The starting design is a 79-residue helical minibinder, set against a WapI family immunity protein from Leptospira levettii, or possibly one domain of it.

Target: MIEFHSEQTNQSFLLKALGYQFPNGNESDFDDNWLNFEIEFRQDDQVSKKIDPLLLTWECIELSNWVLDFFSLPVGEKIMNLENTLCFTKREFGLDITETNIRIQIHKSLISFPIDTEEAVLDFQITESECLKISEAFGQILHSFPIVSKG

Starting binder: MKEKIEELVKKIKNDEDAEKFIKSLSEDEEIIAFLSVLKDGKIDKEQARFLFEFAKKFPDREIRRKLIRKIGPYLYKKR

Computed backbone of the complex, before any changes:
């Protein structure tokens, strides 16, 4: 499970892979690689929880690699899922150089309550150790849900 | 309608053509016809590459998902 927590702001963001959208197969290997995720976040007094076929199996690898290199990325560097509903951005460092801001932008279609804006925005301060843990969490998804290839 | 959409798709030769085509899709009947053209295998991989970049930016989220799911197989197949 991918986890971001901030006790200071009482915010969290959680991703949990649930399984393939089409466990018995569909018309293509591409479709067979969609994974259902539970997407949960806490902000202010509200909690959002929604299930969506958010990522392809190989996108988990791309996210794993991106976050592993996070501290080396230029400020402003972004990664987003194929459907452009979830975006991670490297923001400027905080006062402590051992922490760097990651911004998570969540499209309103992934949010279980109405909002007035197109997206929710969460900011977290993370360390290199946390990046490694998050990278491993993305990679571990492939142990349960490997990339599907039907040759 | 499907034949009209197929003829328009055949004219796509670059990013600009693909952008204009994707942005022109406004009616449900046009979108359904395009999805049918895609299902029939009527584009090549290069056309799919151009179309995919603008399909990923389609404003309506449910249509964006449908377009991605029909175009993606052209690009992510081995062979």
């Amino acid at each position: 499970m991918i986890e971001f927590h901030s006790e200071q702001t009482n915010q969290s963001f959680l991703l949990k892979a649930l399984g393939y959208q089409f466990p018995n197969g569909n018309e293509s290997d591409f479709d067979d690689n969609w994974l259902n995720f539970e997407i949960e976040f806490r902000q202010d007094d509200q909690v959002s929880k929604k299930i969506d076929p958010l990522l392809l199996t190989w996108e988990c690898i791309e996210l794993s690699n991106w976050v592993l290199d996070f501290f080396s990325l230029p400020v402003g560097e972004k990664i987003m899922n194929l459907e452009n509903t979830l975006c991670f951005t490297k923001r400027e460092f905080g006062l402590d150089i051992t922490e760097t801001n990651i911004r998570i932008q969540i499209h309103k279609s992934l949010i279980s309550f109405p909002i007035d804006t197109e997206e929710a925005v969460l900011d977290f301060q993370i360390t290199e150790s946390e990046c490694l843990k998050i990278s491993e969490a993305f990679g571990q998804i492939l142990h349960s849900f490997p990339i599907v290839s039907k040759g | 309608m499907k034949e009209k959409i197929e003829e328009l798709v055949k004219k796509i030769k670059n990013d600009e053509d693909a952008e204009k085509f994707i942005k022109s899709l406004s009616e449900d009947e046009e979108i359904i016809a395009f999805l049918s053209v895609l299902k029939d295998g009527k584009i090549d991989k290069e056309q799919a590459r151009f179309l995919f970049e603008f399909a990923k930016k389609f404003p309506d989220r449910e249509i964006r998902r449908k377009l991605i799911r029909k175009i993606g197989p052209y690009l992510y197949k081995k062979r």

Most of the contact comes from the binder's helix 5. At one end, its arginines reach toward the target's acidic D52 and E83. At the other, it leans on the target's aromatic F30 and W58. Helix 4 lies alongside, covering L82 in a target loop.

All structures and binding outcomes here are computed predictions, and none comes from an assay. Each round edits the template, meaning the best design so far, and edits carry forward only if they beat it.

## Round 1: P73->E

The binder's P73 rests against the target's S28 and F30. Swapping it for glutamate lowers predicted affinity, so the starting design remains the template. The new side chain sits near the target's D31. Repulsion between the negative charges may contribute, though its cost could depend on the rest of the interface.

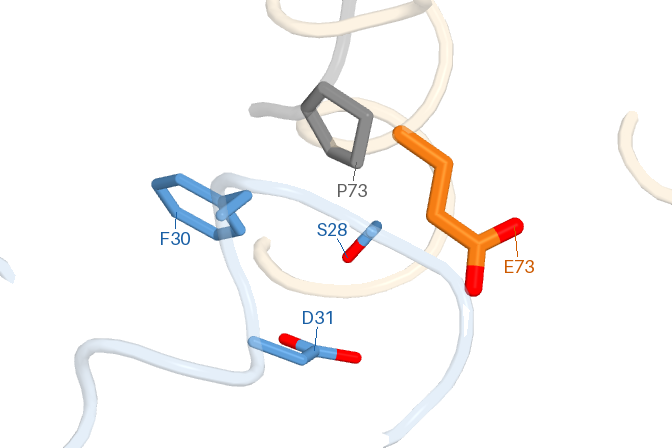
P73->E near the target's S28, F30 and D31, with the old side chain gray, the new one orange and target residues blue. In every panel, a dashed line is a polar contact in that particular model; the text follows the consensus of the predictions, so the two can differ.

## Round 2: R64->K + R65->L + R69->E

The binder's R64 hydrogen-bonds to the backbone of the target's E83. R65 forms salt bridges with the target's D52 and E83 and lies against P53, while R69 hydrogen-bonds to the target's Q21 and rests on W34.

Against the template, predicted binding is much weaker, and no reliable pose emerges. Removing positive charge and adding negative charge beside an acidic patch is a plausible cause, but the edits can't be judged separately.

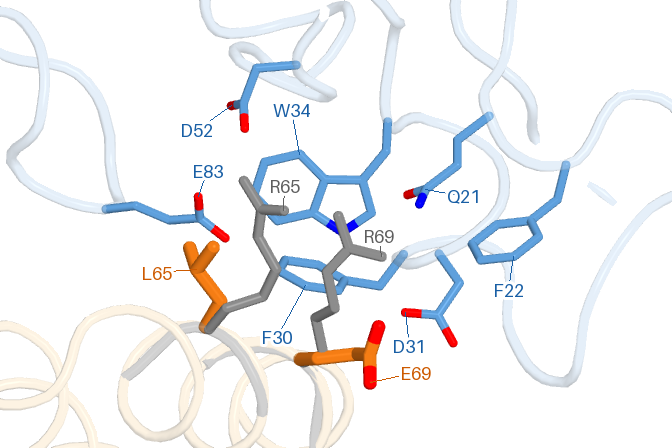
R69->E and R65->L, overlaid on the earlier pose near the target's Q21, W34, D52 and E83.

## Round 3: R65->N

This time only the binder's R65 changes, the arginine bridging the target's D52 and E83. The modelled complex is likely far looser than the template's, and the binder's position becomes uncertain. Asparagine is polar but short and neutral, which suggests that this site needs reach, positive charge or both.

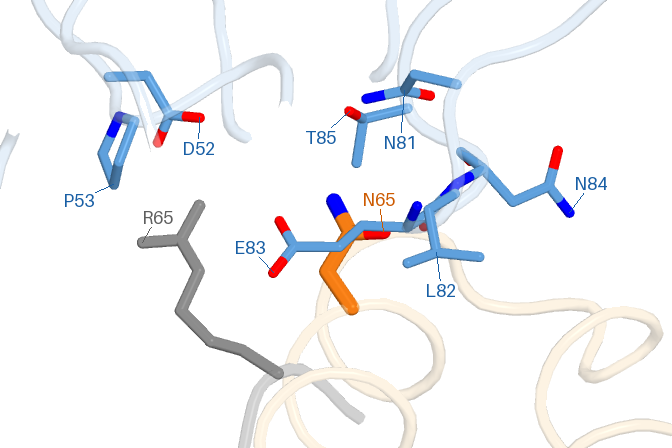
R65->N, overlaid on the earlier pose near the target's D52, P53 and E83.

## Round 4: F52->L + R65->E

The binder's F52 covers the target's L82, and R65 pairs with the target's D52 and E83. The predicted call is a large loss of binding, with no dependable pose. A glutamate facing acidic residues is the natural suspect, given round 3, and the leucine's own effect is hidden.

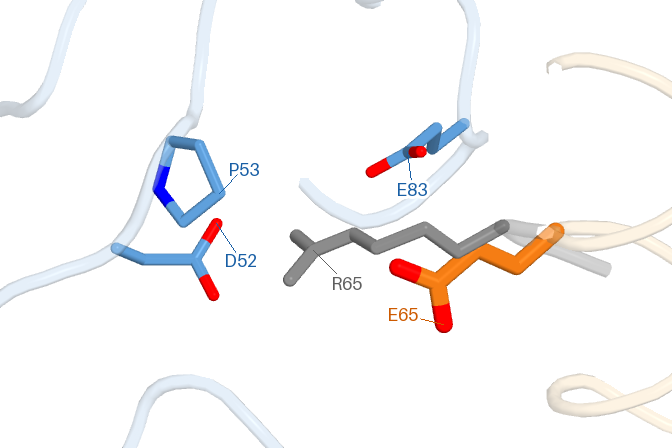
R65->E beside the target's D52, P53 and E83.

## Round 5: K56->Y

The binder's K56, on helix 4, lies against the target's L82. Putting tyrosine here sharply lowers predicted affinity. A rigid ring may not fit where a slender, flexible lysine does, but without a trustworthy pose that remains a guess.

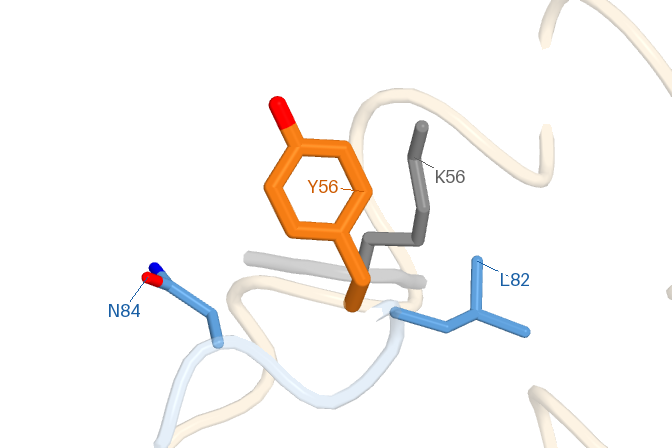
K56->Y beside the target's L82 and N84.

## Round 6: R65->Y + I68->V

Along with the salt-bridging R65, this round changes the binder's I68, which nestles against the target's L82 and E83. Predicted binding is far weaker than the template's, and the pose is unresolved. Tyrosine offers bulk but no positive charge, so the loss of R65 could be explanation enough. We learn little about valine.

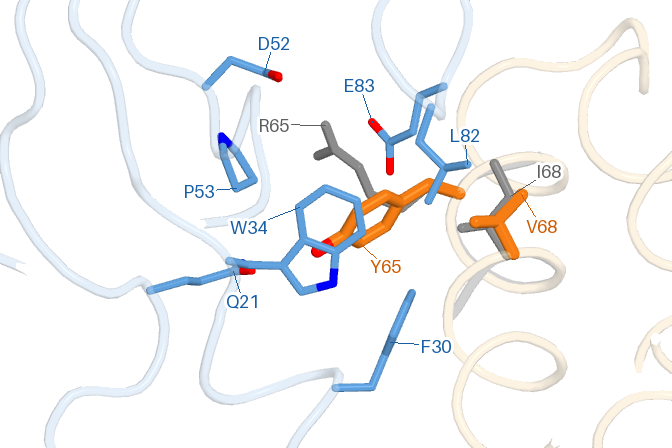
R65->Y and I68->V, overlaid on the earlier pose near the target's D52, L82 and E83.

## Round 7: R61->I + Y76->W

The binder's R61 forms salt bridges with the target's D52 and E83, touches T85 and hydrogen-bonds to S109. The binder's Y76 lies on the target's F30 and W58.

The modelled complex is likely about as tight as the template's, so neither edit is kept. I61 still touches T85 and S109, W76 keeps the same aromatic partners, and the binder's R64 now leans on E83. The salt bridges at 61 look dispensable, although the two edits could be offsetting each other.

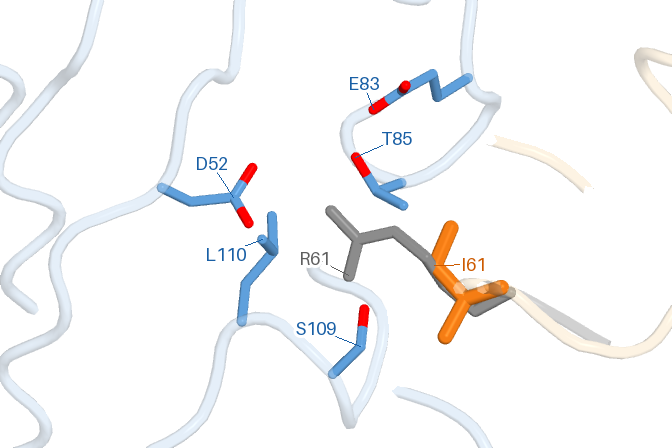
R61->I among the target's D52, E83, T85 and S109.

## Round 8: R61->I + R65->K

Both of these binder arginines pair with the target's D52 and E83. The predicted call is improved binding, and this variant becomes the template.

I61 now sits against the target's T85 and H107. K65 holds the salt bridge to D52 and lies along E83. Lysine preserves the long, positive side chain that the earlier replacements at 65 lacked, while isoleucine may suit the uncharged surface next door. Neither edit is tested alone, so the credit goes to the pair.

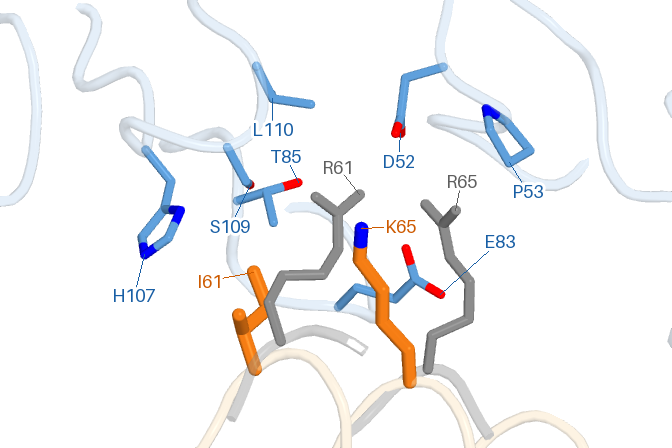
R61->I and R65->K near the target's D52, E83, T85 and H107.

## Round 9: R69->H

In the new template, the binder's R69 forms a salt bridge with the target's E83, besides its hydrogen bond to Q21 and contact with W34. Histidine here greatly lowers predicted affinity.

H69 still touches W34 and hydrogen-bonds to E83, but the salt bridge and the link to Q21 are gone. A shorter, mostly neutral ring apparently cannot cover everything the arginine does.

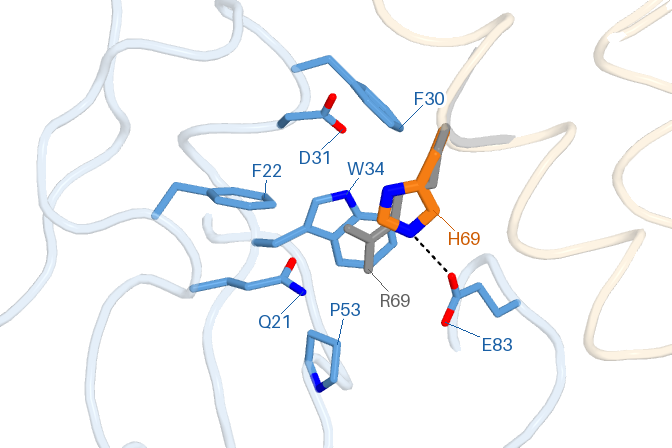
R69->H near the target's Q21, W34 and E83.

## Round 10: R69->T + G72->W

The binder's R69 ties together the target's Q21, W34 and E83, whereas G72 only grazes the target's F30. Compared with the template, predicted binding is much weaker.

The binder adopts a different pose, with T69 on the target's F30 and W72 against D29, F30 and W58. The tryptophan finds aromatic company, but that does not appear to make up for losing the arginine and the original arrangement.

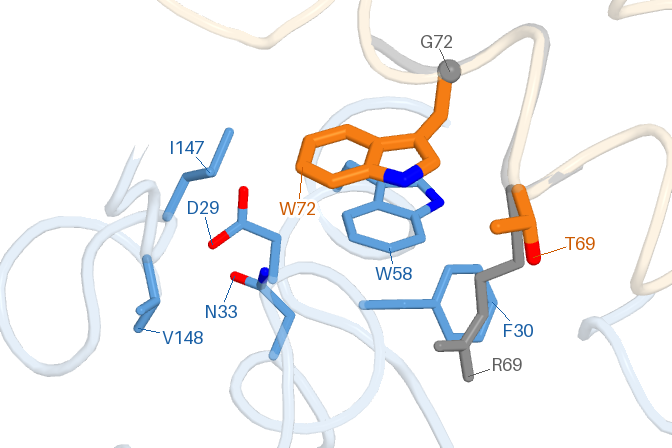
R69->T and G72->W near the target's D29, F30 and W58, with the old binder overlaid on the new pose.

## Round 11: I68->F + Y76->M

The binder's I68 now touches the target's F30 as well as L82 and E83, and Y76 rests on F30 and W58. The modelled complex is likely far looser than the template's, with no convincing placement of the binder. Phenylalanine may crowd position 68, or methionine may be a poor substitute for the ring at 76.

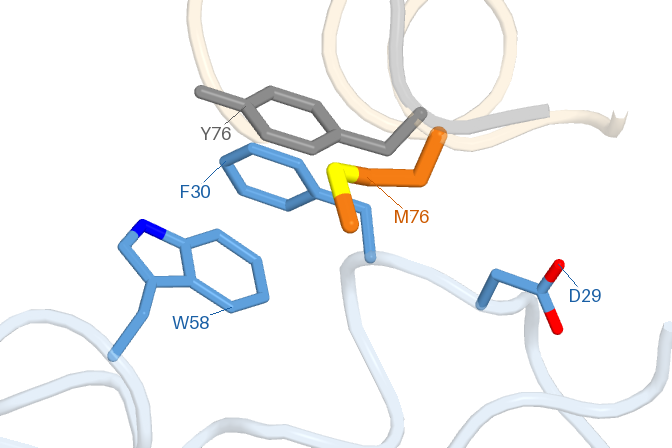
Y76->M beside the target's D29, F30 and W58.

## Round 12: K70->R

The binder's K70 is on helix 5 but has no lasting contact with the target. The predicted call is essentially no change, and the template stays. Arginine finds no partner either, as might be expected of a like-for-like swap away from the interface.

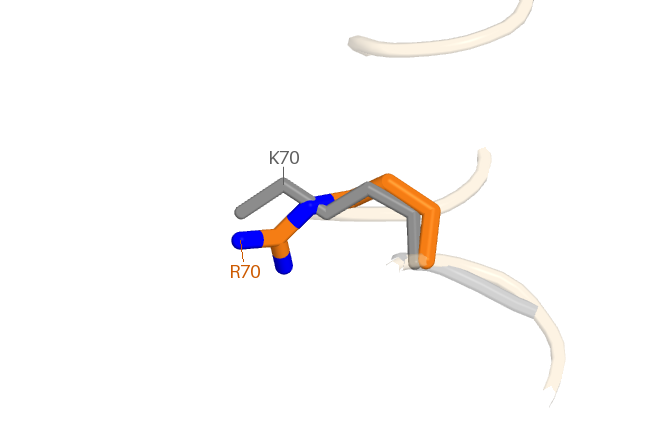
K70->R, with no target residue close enough to draw.

## Round 13: F52->W

The binder's F52 lies against the target's F30 and L82. Enlarging it to tryptophan leaves predicted affinity about where it was, so the edit is not kept. W52 touches the same residues, suggesting that there is room for a bigger ring but little to gain from it.

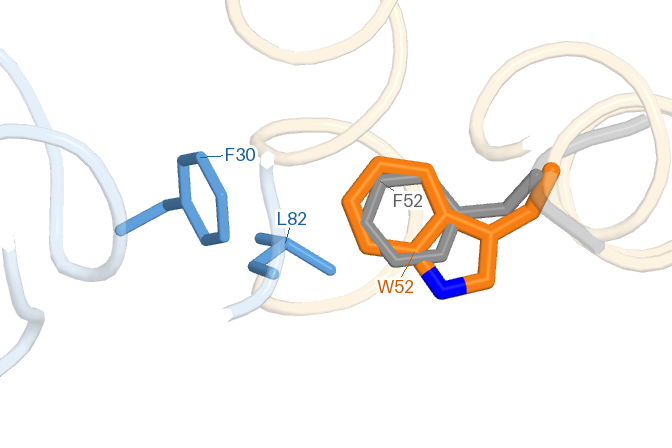
F52->W beside the target's F30 and L82.

## Round 14: G72->E + P73->S

The binder's G72 brushes the target's F30, and P73 rests on it. Predicted binding is much weaker than the template's.

S73 hydrogen-bonds to the target's D31, but E72, lying on F30, brings a negative charge close to that same aspartate. The binder's I68 loses F30 and Y76 loses W58, while R64 reaches the backbone of the target's N84 and K78 meets S28. Added bulk and charge at 72 may disturb the aromatic packing, though the serine could share the blame.

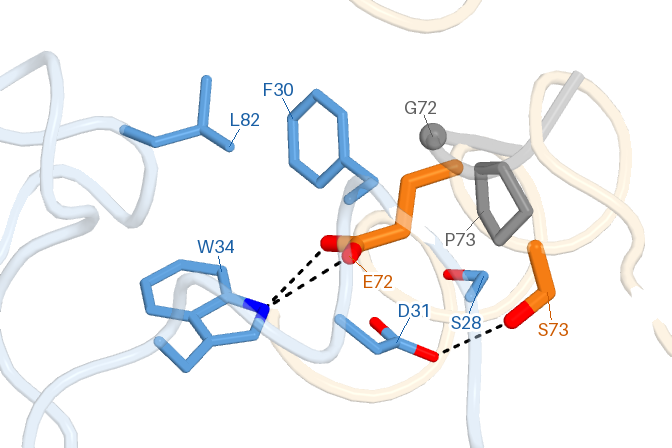
G72->E and P73->S near the target's S28, F30 and D31.

## Round 15: I68->A

The binder's I68 sits among the target's F30, L82 and E83. With alanine there, the modelled complex is likely tighter, and this becomes the template.

A68 gives up F30 but keeps L82 and E83. The binder's K56 moves from the target's L82 to M80 and gains a backbone hydrogen bond with N84. R64 shifts its hydrogen bond from the backbone of E83 to that of N84, and I61 leaves T85. A smaller side chain, which also favors helix, may let the binder settle more comfortably against this target loop.

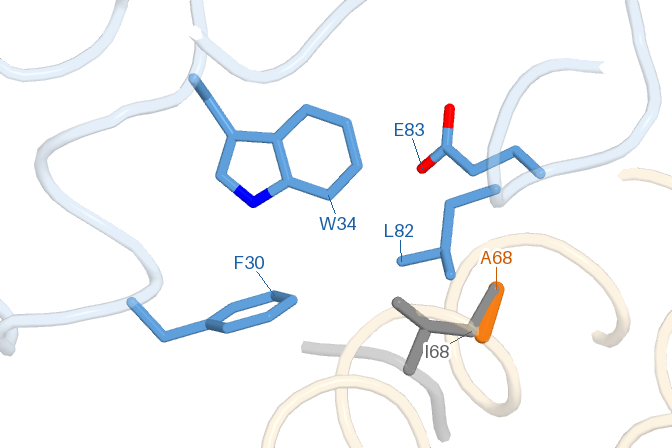
I68->A near the target's F30, L82 and E83.

## Round 16: I5->V + F52->L + P73->E

The binder's I5, on helix 1, makes no regular contact with the target. F52 now touches only the target's L82, and P73 rests on F30. The predicted call is stronger binding, and all three edits enter the template.

V5 stays clear of the target, L52 keeps L82, and E73 lies on F30, still near the like-charged D31. The binder's K56 regains L82, R69 leans on E83, and Y76 adds the target's D29.

P73->E alone was unfavorable in round 1, so context seems to matter. Removing a proline from a helix might help on this template, but the contacts don't reveal which edit is responsible.

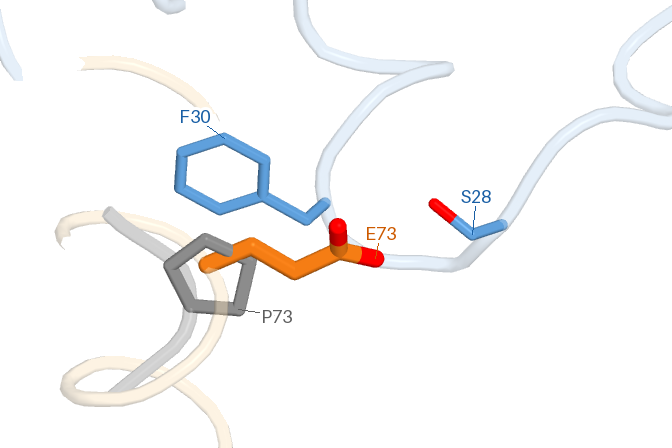
P73->E beside the target's S28 and F30.

## Round 17: R69->L + E73->I

The binder's R69 engages the target's Q21, W34 and E83, while E73 lies on F30 near D31. Making both hydrophobic sharply lowers predicted affinity and leaves the pose in doubt. Leucine can supply neither the hydrogen bond nor the salt bridge at 69, which probably outweighs any relief from removing the charge at 73.

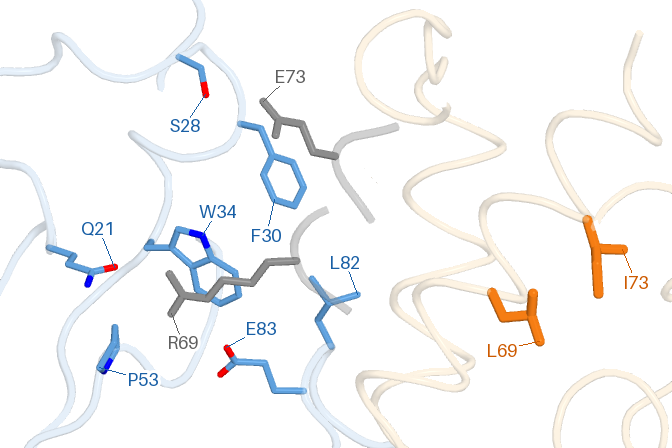
R69->L and E73->I, overlaid on the earlier pose near the target's Q21, F30, W34 and E83.

## Round 18: R64->Y + G72->S + Y76->K

The binder's R64 hydrogen-bonds to the backbone of the target's N84. G72 skims the target's F30 and L82, and Y76 covers D29, F30 and W58.

Against the template, predicted binding is far weaker, and no clear pose appears. Losing the backbone hydrogen bond, filling the space at 72 or removing the aromatic ring could each contribute.

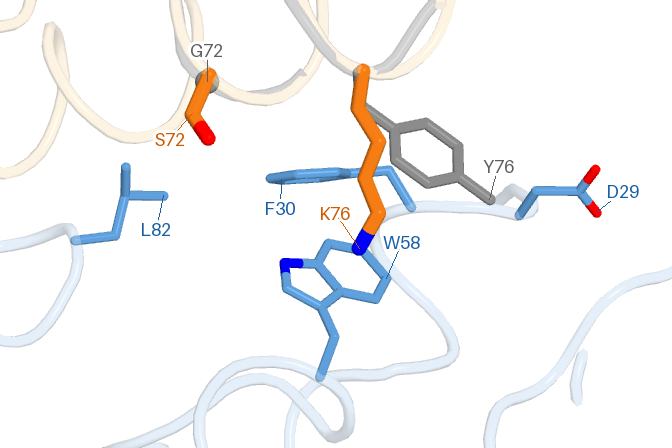
Y76->K and G72->S, overlaid on the earlier pose near the target's D29, F30, W58 and L82.

## Round 19: I22->M + I43->M

Neither the binder's I22, on helix 2, nor its I43, in a loop, keeps contact with the target. The modelled complex is likely no different in strength, and the template stays. Both methionines remain off the interface, which probably explains the indifference.

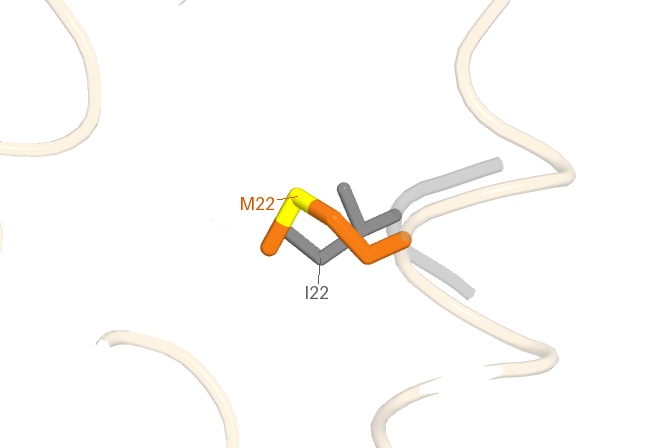
I22->M, with no target residue close enough to draw.

## What this target wants

The best design is the template from round 16, carrying I5->V + F52->L + R61->I + R65->K + I68->A + P73->E. It is predicted to bind far better than the start, with a confidently modelled interface.

Final binder: MKEKVEELVKKIKNDEDAEKFIKSLSEDEEIIAFLSVLKDGKIDKEQARFLLEFAKKFPDIEIRKKLARKIGEYLYKKR

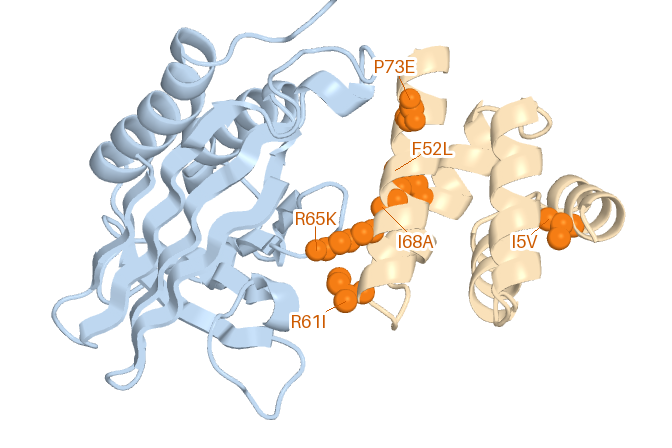
The final complex, with the target pale blue, the binder pale orange and side chains that differ from the start as orange spheres.

Above all, the predictions favor long, positive side chains at binder positions 65 and 69. Lysine or arginine at 65 pairs with the target's D52, while arginine at 69 joins its Q21, W34 and E83. Every variant with a neutral or acidic residue at either position is predicted to bind much more weakly. Charge appears optional at binder position 61, where isoleucine rests on the target's H107.

Along the target's loop from M80 to N84, the predictions favor a small alanine at binder position 68, a hydrophobic residue at 52 and the flexible lysine at 56, where tyrosine is one to avoid. The binder's R64 adds a hydrogen bond to this loop's backbone.

Near the target's F30 and W58, they favor an aromatic ring at binder position 76 and glycine at 72, although both lessons rest on combined edits. Glutamate at 73 is tolerated in the final context but is no general recipe so close to the target's D31. Conservative swaps away from the interface, tried without other edits, offer no predicted gain.